Designing a minibinder against the universal stress protein UspA

The site on the universal stress protein UspA poses a mixed chemical problem. Its helices scatter oily side chains among charged ones, while the neighboring strands and loops offer polar backbone groups. A 64-residue helical binder has to cover the former without leaving the latter short of partners. Nothing here has been made or assayed, so all structures and binding effects are computed.

Target sequence: MSRLKLLIAYDGSPNARAAVATAAELFPGAEATLLYARQYMEGFAAHLEGHPALEKLGELDAATLDASELIAVQGAELARSLGLDADPRVSSTMATASEVIVEAAEELESDLIVLGSRGRRGLAATLLGSTSAEVLHHATRPTLVIPSDEIALARRRVRASAESESREDTTPAAAG

Starting binder: MSIVERVKATIEAADELYKENPSKVVEFFKEVLEEFLKMYESGEITEEELKEALEGLLRIFEPQ

Predicted structure:
């Protein structure tokens, strides 16, 4: 009777956009929270009180907040354009992104957590799926990880090859 | 790779990212990291403090 409630982690990346699109396809009309987990930038440098870099760090922190809000709003707008009943959310924390996602899902009583896979882009090269892996280790709610289009296409080719090999094994060759 | 080499490589990567997609976040990220490198080179902070700054700043770009 009630609509599904999705928590969609969204960082504006191509993979995150694809995850929103897939979620909208699979769960038309669902409620969705587009969540960006933002870390406070000042926590790691608190012991440097008085250093000139801390003023610049404060400026960066303000810029990341503004950027985070825009990302979440754009994610919600995309989700709405695809048929989801979506709202943006930015959660600021000193914890990891995975911790924020798990906590938000509990707070919102989400039915499903939706994550995209992450390719290597920009300044941070992380292992594929590190945030996803940590969410899966700690989440108490069903979690869907949506692979990128590139990964999905590669897996489709592998399955097609396996099906062809299986069909050949079961079809007797005509002796010529 | 030394921490100084890592920081300089990160600054160069920030320049490339800015050229592709200008943003205040990337601009300020680069400026903050340059300031920390300058402070390290002047002896105002330690190698470990520079490492902590680099690792903390890179969390901005962790995927979700």
């Amino acid at each position: 009777m009630s609509r599904l409630k999705l928590l969609i982690a969204y960082d504006g990346s191509p993979n995150a956009r694809a995850a929103v699109a897939t979620a909208a396809e699979l769960f038309p009309g669902a409620e969705a929270t587009l969540l960006y987990a933002r870390q406070y930038m000042e926590g790691f440098a608190a012991h440097l009180e008085g250093h000139p870099a801390l003023e610049k760090l404060g400026e960066l922190d303000a810029a990341t907040l503004d950027a985070s809000e825009l990302i979440a709003v754009q994610g919600a707008e995309l989700a709405r354009s695809l048929g989801l009943d979506a709202d943006p959310r930015v959660s600021s924390t000193m914890a990891t992104a995975s911790e924020v996602i798990v906590e938000a899902a509990e707070e919102l009583e989400s039915d499903l957590i939706v994550l995209g896979s992450r390719g290597r882009r920009g300044l941070a090269a992380t292992l594929l799926g590190s945030t996803s892996a940590e969410v899966l280790h700690h989440a108490t709610r069903p979690t869907l990880v949506i692979p990128s289009d590139e990964i999905a296409l590669a897996r489709r080719r592998v399955r097609a090859s396996a099906e062809s090999e299986s069909r050949e094994d079961t079809t007797p060759a005509a002796a010529g | 790779m030394s921490i100084v080499e890592r920081v300089k490589a990160t600054i160069e990567a920030a320049d490339e990212l800015y050229k592709e997609n200008p943003s205040k976040v990337v601009e300020f990220f680069k400026e903050v990291l340059e300031e920390f490198l300058k402070m390290y080179e002047s002896g105002e902070i330690t190698e470990e403090e520079l490492k902590e700054a680099l690792e903390g700043l890179l969390r901005i770009f962790e995927p979700q």

At the start, the binder's second helix lies along the target's helical stretch from Ala53 to Thr64, and its C-terminal tail reaches toward target Asp11 and Ala37. Each design applies substitutions to the running best and is compared with it.

The first design combines Met39Tyr and Pro63Glu. Binder Met39, in the second helix, rests on target His51, while Pro63 in the tail touches target Arg118 and makes a backbone hydrogen bond to Thr131. It seems that the pair is highly unfavorable to predicted binding. No reliable complex emerges. A bulkier ring at 39 or a looser, charged tail could be responsible.

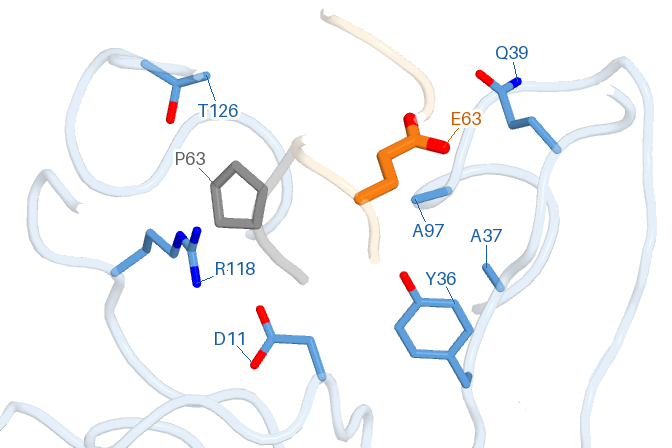
Pro63Glu laid onto the earlier pose near target Asp11, Tyr36 and Arg118, with the old side chain gray, the new one orange and target residues blue. In every panel, a dashed line is a polar contact in that particular model; the text counts only contacts that most of the models share.

Ala14Ser changes a first-helix residue that only grazes target Leu123. Here's the deal with this variant: it is predicted to bind about the same. Ser14 finds no lasting partner, binder Phe29 and Phe61 leave target Leu123, and Pro63 loses its bond to target Thr131. These contacts apparently contribute little, and the running best is unchanged.

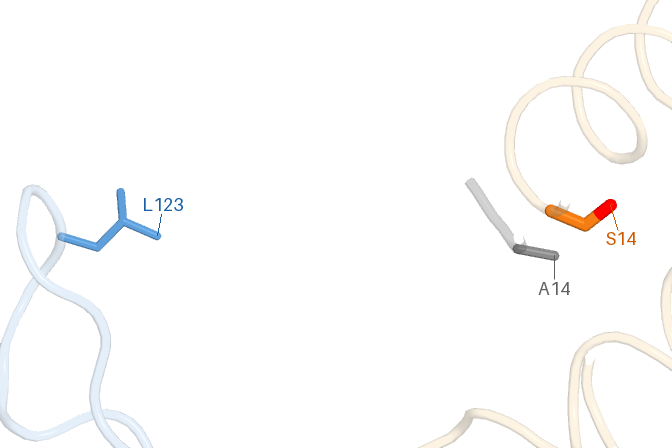
Ala14Ser beside target Leu123.

Next come Phe28Ile and Arg59Asn. Phe28, in the second helix, covers target Glu59, Leu60 and Ala63, and Arg59, in the third, hydrogen-bonds to target Gln39. With both in the binder, the result is likely a far poorer binder than the running best. The model cannot place it with confidence. Both side chains become shorter and may fall short of their partners, but their effects cannot be separated.

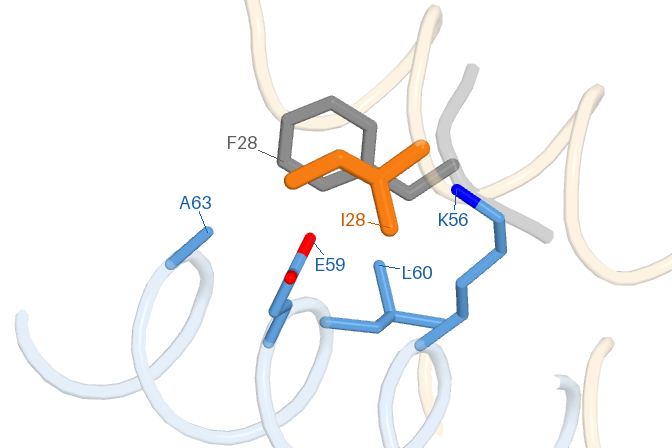
Phe28Ile with target Lys56, Glu59, Leu60 and Ala63.

Glu35Thr replaces a second-helix residue lying against target Ala53 and Lys56. The predicted consequence for complex formation is essentially no difference. Thr35 keeps the same neighbors, and the binder's Ala53 meets target Phe44 as Phe29 and Phe61 leave target Leu123. The negative charge seems dispensable here, though the substitution is not carried forward.

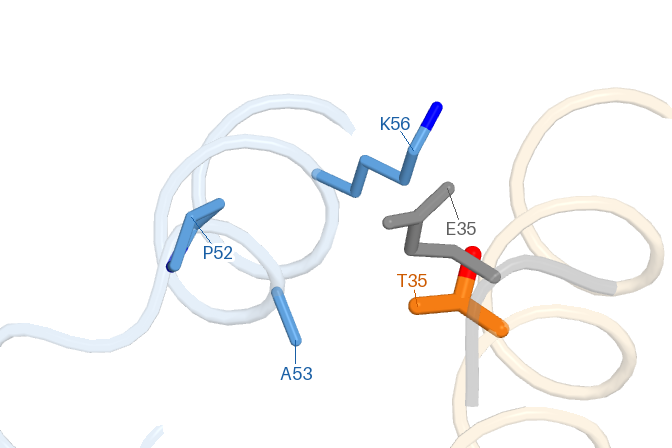
Glu35Thr with target Pro52, Ala53 and Lys56.

Thr10Ser, Leu17Lys and Gln64Phe enter together. In the first helix, Thr10 brushes target Leu123 and Leu17 leans on it. The terminal Gln64 sits among target Asp11, Tyr36, Ala37 and Ala97, hydrogen-bonding to Asp11 and the Ala37 backbone. The set appears unfavorable to predicted binding. The binder shifts, leaving Ser10 without a steady contact, Lys17 just reaching target Arg121, and Phe64 on target Thr64 and Ala67. Losing the tail's polar anchor is one plausible cause among several.

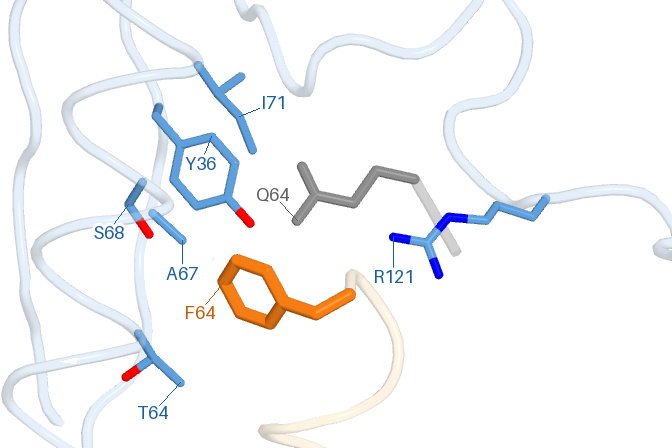
Gln64Phe near target Thr64, Ala67 and Ile71, with the old binder laid onto the new pose.

Asn21Trp alters the loop after the first helix, where Asn21 has no regular contact with the target. As for this variant, it is predicted to bind better. Trp21 and its neighbor Pro22 settle on target Ala67, and binder Phe36 gains target Phe44, while some contacts with target Leu123 and Arg118 lapse. Alanine's small side chain leaves room for a broad ring, so the indole probably buries nonpolar surface that was going unused. This becomes the running best.

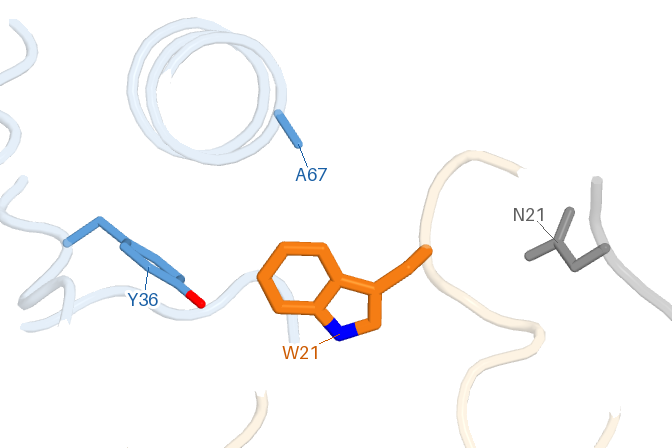
Asn21Trp near target Tyr36 and Ala67, with the old binder laid onto the new pose.

Gln64Phe now comes alone, replacing the glutamine that touches target Tyr36 and hydrogen-bonds to target Asp11 and the Ala37 backbone. In this binder, it likely makes for much poorer binding than the running best. Phe64 enters a pocket formed by target Ala9, Tyr10, Asp11, Ala37, Ile101 and Thr131, but the hydrogen bonds made by Gln64 disappear. The ring fits, yet it probably covers polar backbone groups that it cannot satisfy.

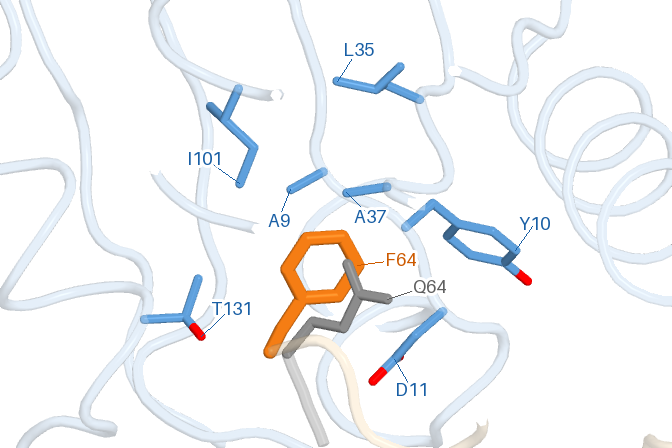
Gln64Phe among target Ala9, Tyr10, Asp11, Ala37, Ile101 and Thr131.

Another design pairs Phe28Ala with Glu62Pro. Phe28 still covers target Glu59, Leu60 and Ala63, while Glu62 in the tail lightly touches target Gln39. The computed effect on complex formation is a large loss. No dependable binding arrangement is found. Alanine would leave much of that helical patch bare and proline restricts the tail's backbone, so either could be the cause.

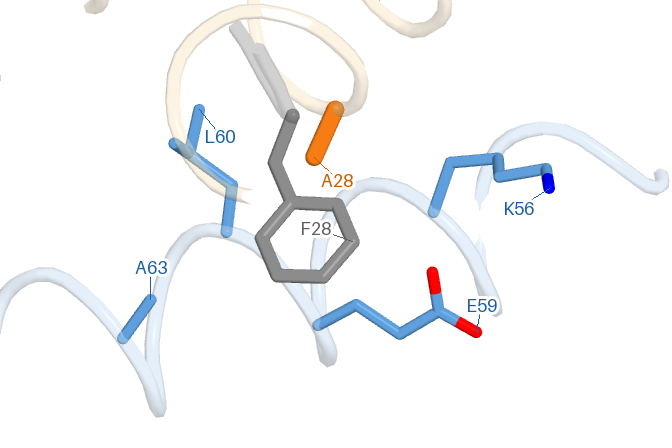
Phe28Ala with target Lys56, Glu59, Leu60 and Ala63.

Val25Gly and Ile60Gln change two nonpolar residues. Val25, in the second helix, meets target Ala63 and Thr64, and Ile60, in the third, meets target Leu60 and Thr64. It seems that together they are strongly unfavorable to predicted binding. The binder has no well-defined position. Glycine removes a side chain and tends to weaken helices, while glutamine brings an amide to an oily contact. Both may contribute.

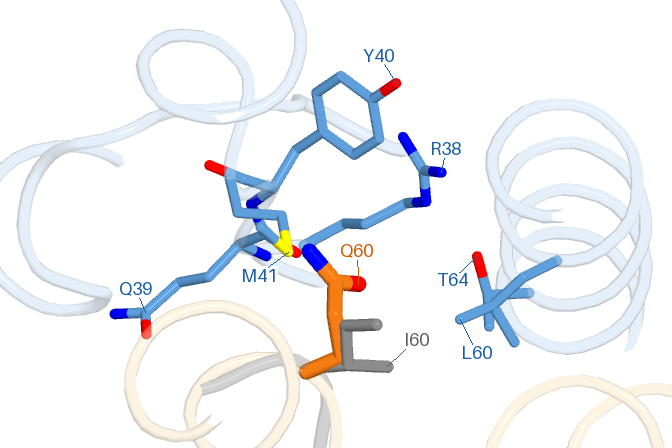
Ile60Gln laid onto the earlier pose, near target Met41, Leu60 and Thr64.

Val32Phe enlarges a second-helix residue nestled among target Lys56, Leu57 and Leu60. The verdict on this variant is that it is predicted to bind far worse. Phe32 reaches target Leu48 and Ala53 but gives up Leu60. Binder Ile60 also loses target Leu60, and binder Phe36 loses target Phe44. The ring is probably too large for a space that valine fills neatly, and disturbs the packing around it.

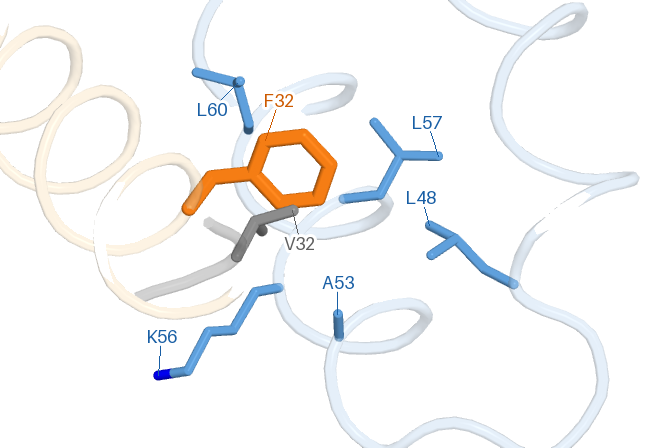
Val32Phe with target Leu48, Ala53, Lys56, Leu57 and Leu60.

Phe28Met, Gly56Arg and Gln64Tyr follow as a group. Phe28 lies over target Glu59, Leu60 and Ala63, Gly56 in the third helix skims target Met41, and Gln64 bonds to target Asp11 and Ala37. With these in place, the design is likely a better binder than the running best. Met28 keeps the same partners, Arg56 lies along target Met41, and binder Leu17 and Tyr18 engage target Arg120.

Tyr64 fills the pocket that phenylalanine occupied, and also hydrogen-bonds to the backbone of target Leu35 and Ala37. The contrast suggests that its hydroxyl supplies what the plain ring lacked, although no single substitution can take the credit. All three pass into the new running best.

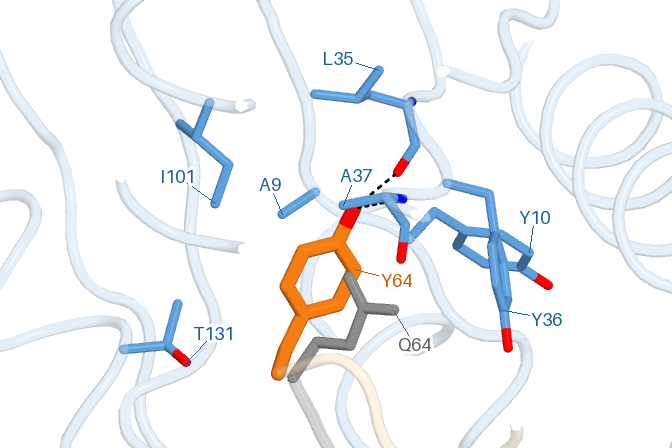
Gln64Tyr among target Ala9, Tyr10, Leu35, Ala37, Ile101 and Thr131.

Leu17Val shortens the first-helix residue whose backbone now hydrogen-bonds to target Arg120. For complex formation, the prediction is a loss. Val17 has no persistent contact, and target Arg120 also loses binder Tyr18 and its salt bridge with binder Glu20. New hydrogen bonds in the tail do not compensate. Valine branches close to the backbone and suits helices less well, so it may distort the segment that holds this arginine.

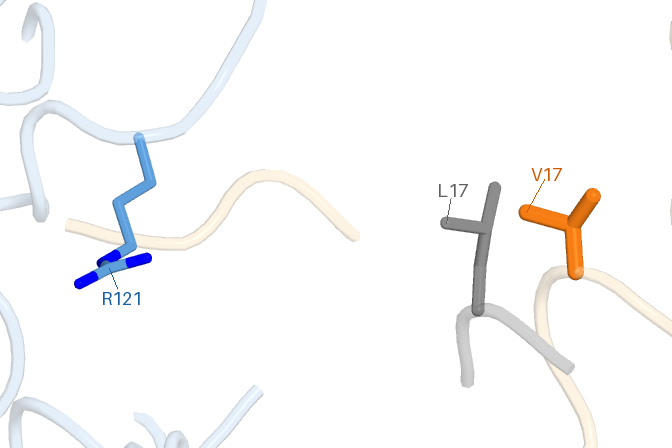
Leu17Val near target Arg121.

Ser42Lys and Arg59Lys introduce two lysines. Ser42, at the end of the second helix, has no stable target partner, and Arg59 rests against target Gln39. The pair seems inconsequential for predicted binding. Lys42 stays clear of the target and Lys59 only brushes target Gln39, suggesting that close contact there is optional. The running best stands.

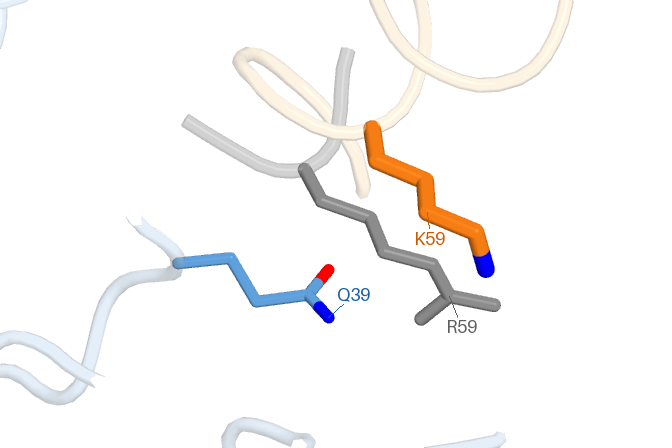
Arg59Lys beside target Gln39.

Val32Ser comes with Glu44Arg. Val32 sits among target Lys56, Leu57 and Leu60, and Glu44, in the loop after the second helix, touches target His51. Here's how this variant fares: it is expected to bind much worse. The prediction settles on no convincing complex. Serine is small and polar for a site lined with leucines, which would fit a need for a valine-sized hydrophobe, but the charge reversal at 44 may matter as well.

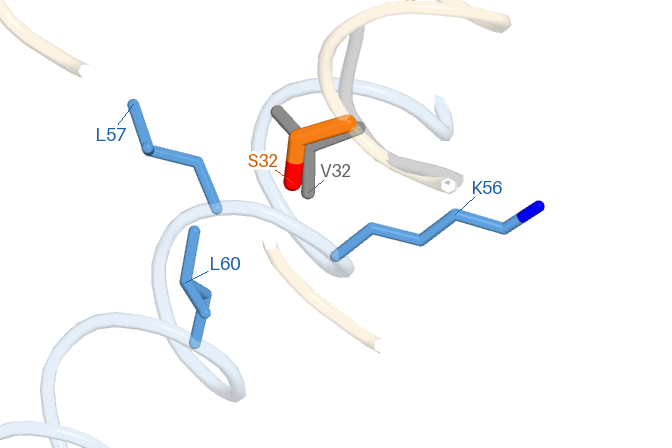
Val32Ser laid onto the earlier pose, with target Lys56, Leu57 and Leu60.

Glu20Val and Phe61Glu remove one acid and add another. Glu20, in the first loop, touches target Gly12 and forms a salt bridge with Arg120. Phe61, ending the third helix, makes glancing contact with target Tyr36, Thr64 and Arg120. This design is likely a far poorer binder than the running best. Its placement on the target is uncertain. Valine cannot keep the salt bridge, and a charge at 61 may unsettle the binder's own packing.

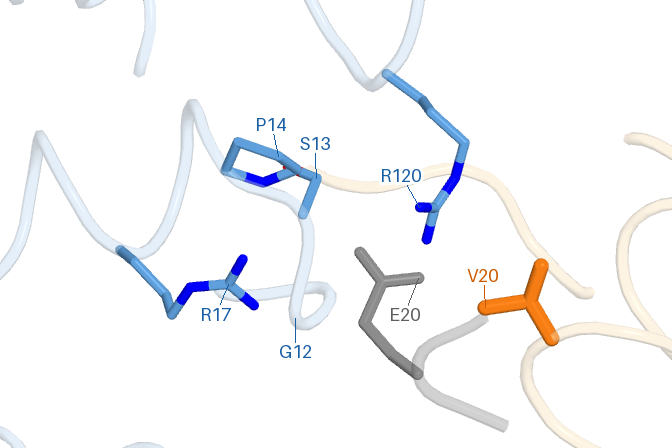
Glu20Val laid onto the earlier pose, near target Gly12, Ser13 and Arg120.

Glu62Pro returns by itself, now replacing a glutamate that lies against target Arg120 and forms a salt bridge with Arg121. The modelled consequence for complex formation is a large loss. The binder moves, Pro62 makes only faint contact with target Asp11 and Ala37, and binder Leu17, Tyr18 and Glu20 lose their interactions with target Arg120. Proline removes the charge and constrains the tail. That constraint could also have hurt the earlier Pro62 design, where there was no such salt bridge to lose.

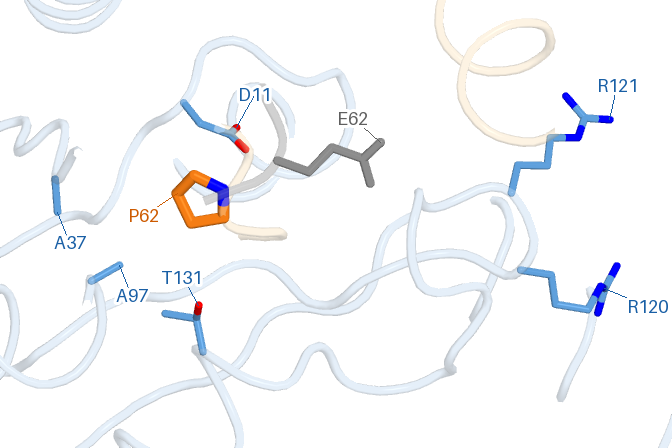
Glu62Pro with target Asp11, Ala37, Arg120 and Arg121.

Ile45Leu is paired with Arg59Lys. Ile45, in the loop before the third helix, leans on target Leu48, and Arg59 on target Gln39. It seems that this combination is favorable to predicted binding. Both new side chains touch their partners only lightly, but binder Phe36 gains target Leu54 and Leu57, and binder Arg56 hydrogen-bonds to the backbone of target Met41. The local contacts do not explain the gain, which may come from better seating of nearby residues. Lys59 appeared earlier in a neutral design, hinting at Leu45 without isolating it. Both are kept.

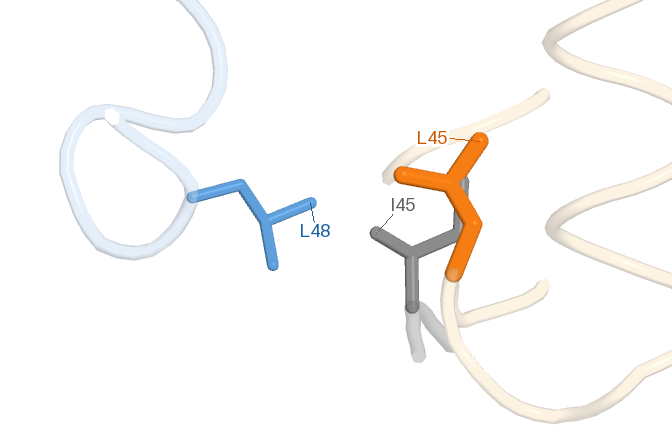
Ile45Leu beside target Leu48.

That design is the overall best, with a confidently modelled interface and far better predicted binding than the start. It carries Asn21Trp, Phe28Met, Ile45Leu, Gly56Arg, Arg59Lys and Gln64Tyr.

Final binder: MSIVERVKATIEAADELYKEWPSKVVEMFKEVLEEFLKMYESGELTEEELKEALERLLKIFEPY

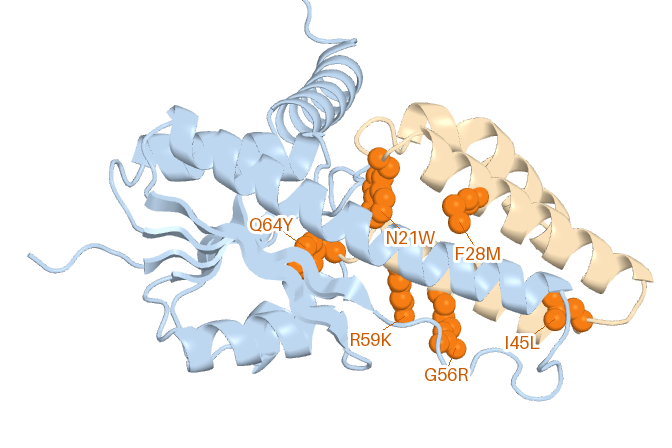
The whole final complex, with the target pale blue, the binder pale orange and side chains that differ from the start as orange spheres.

Along the target's helical face, the predictions favor nonpolar side chains matched to the available room. Binder Trp21, the one gain traced to a single substitution, spreads over target Tyr36, Thr64, Ala67, Ser68 and Ile71. Position 28 accepts methionine or phenylalanine over target Leu60, and position 32 suits a compact valine. Binder Phe36 covers target Phe44, Leu54 and Leu57, while binder Ile60 covers target Met41 and Thr64.

At the strands and loops, the predictions favor polar partners. Position 64 appears to need hydrogen bonding to the target backbone, which tyrosine combines with filling the pocket. Binder Arg56 bonds to the backbone of target Tyr40, Met41 and Glu42. Binder Glu20 and Glu62 pair with target Arg120 and Arg121, apparently supported by binder Leu17.

The clearest things to avoid are phenylalanine at 32 or 64, proline at 62 and valine at 17. Shrinking residues 25, 28 or 32, making 60 or 61 polar, and removing the acid at 20 are also suspect, though these were tried only in combination. Binder positions 14, 35 and 42 look tolerant, and contact with target Leu123 appears unnecessary.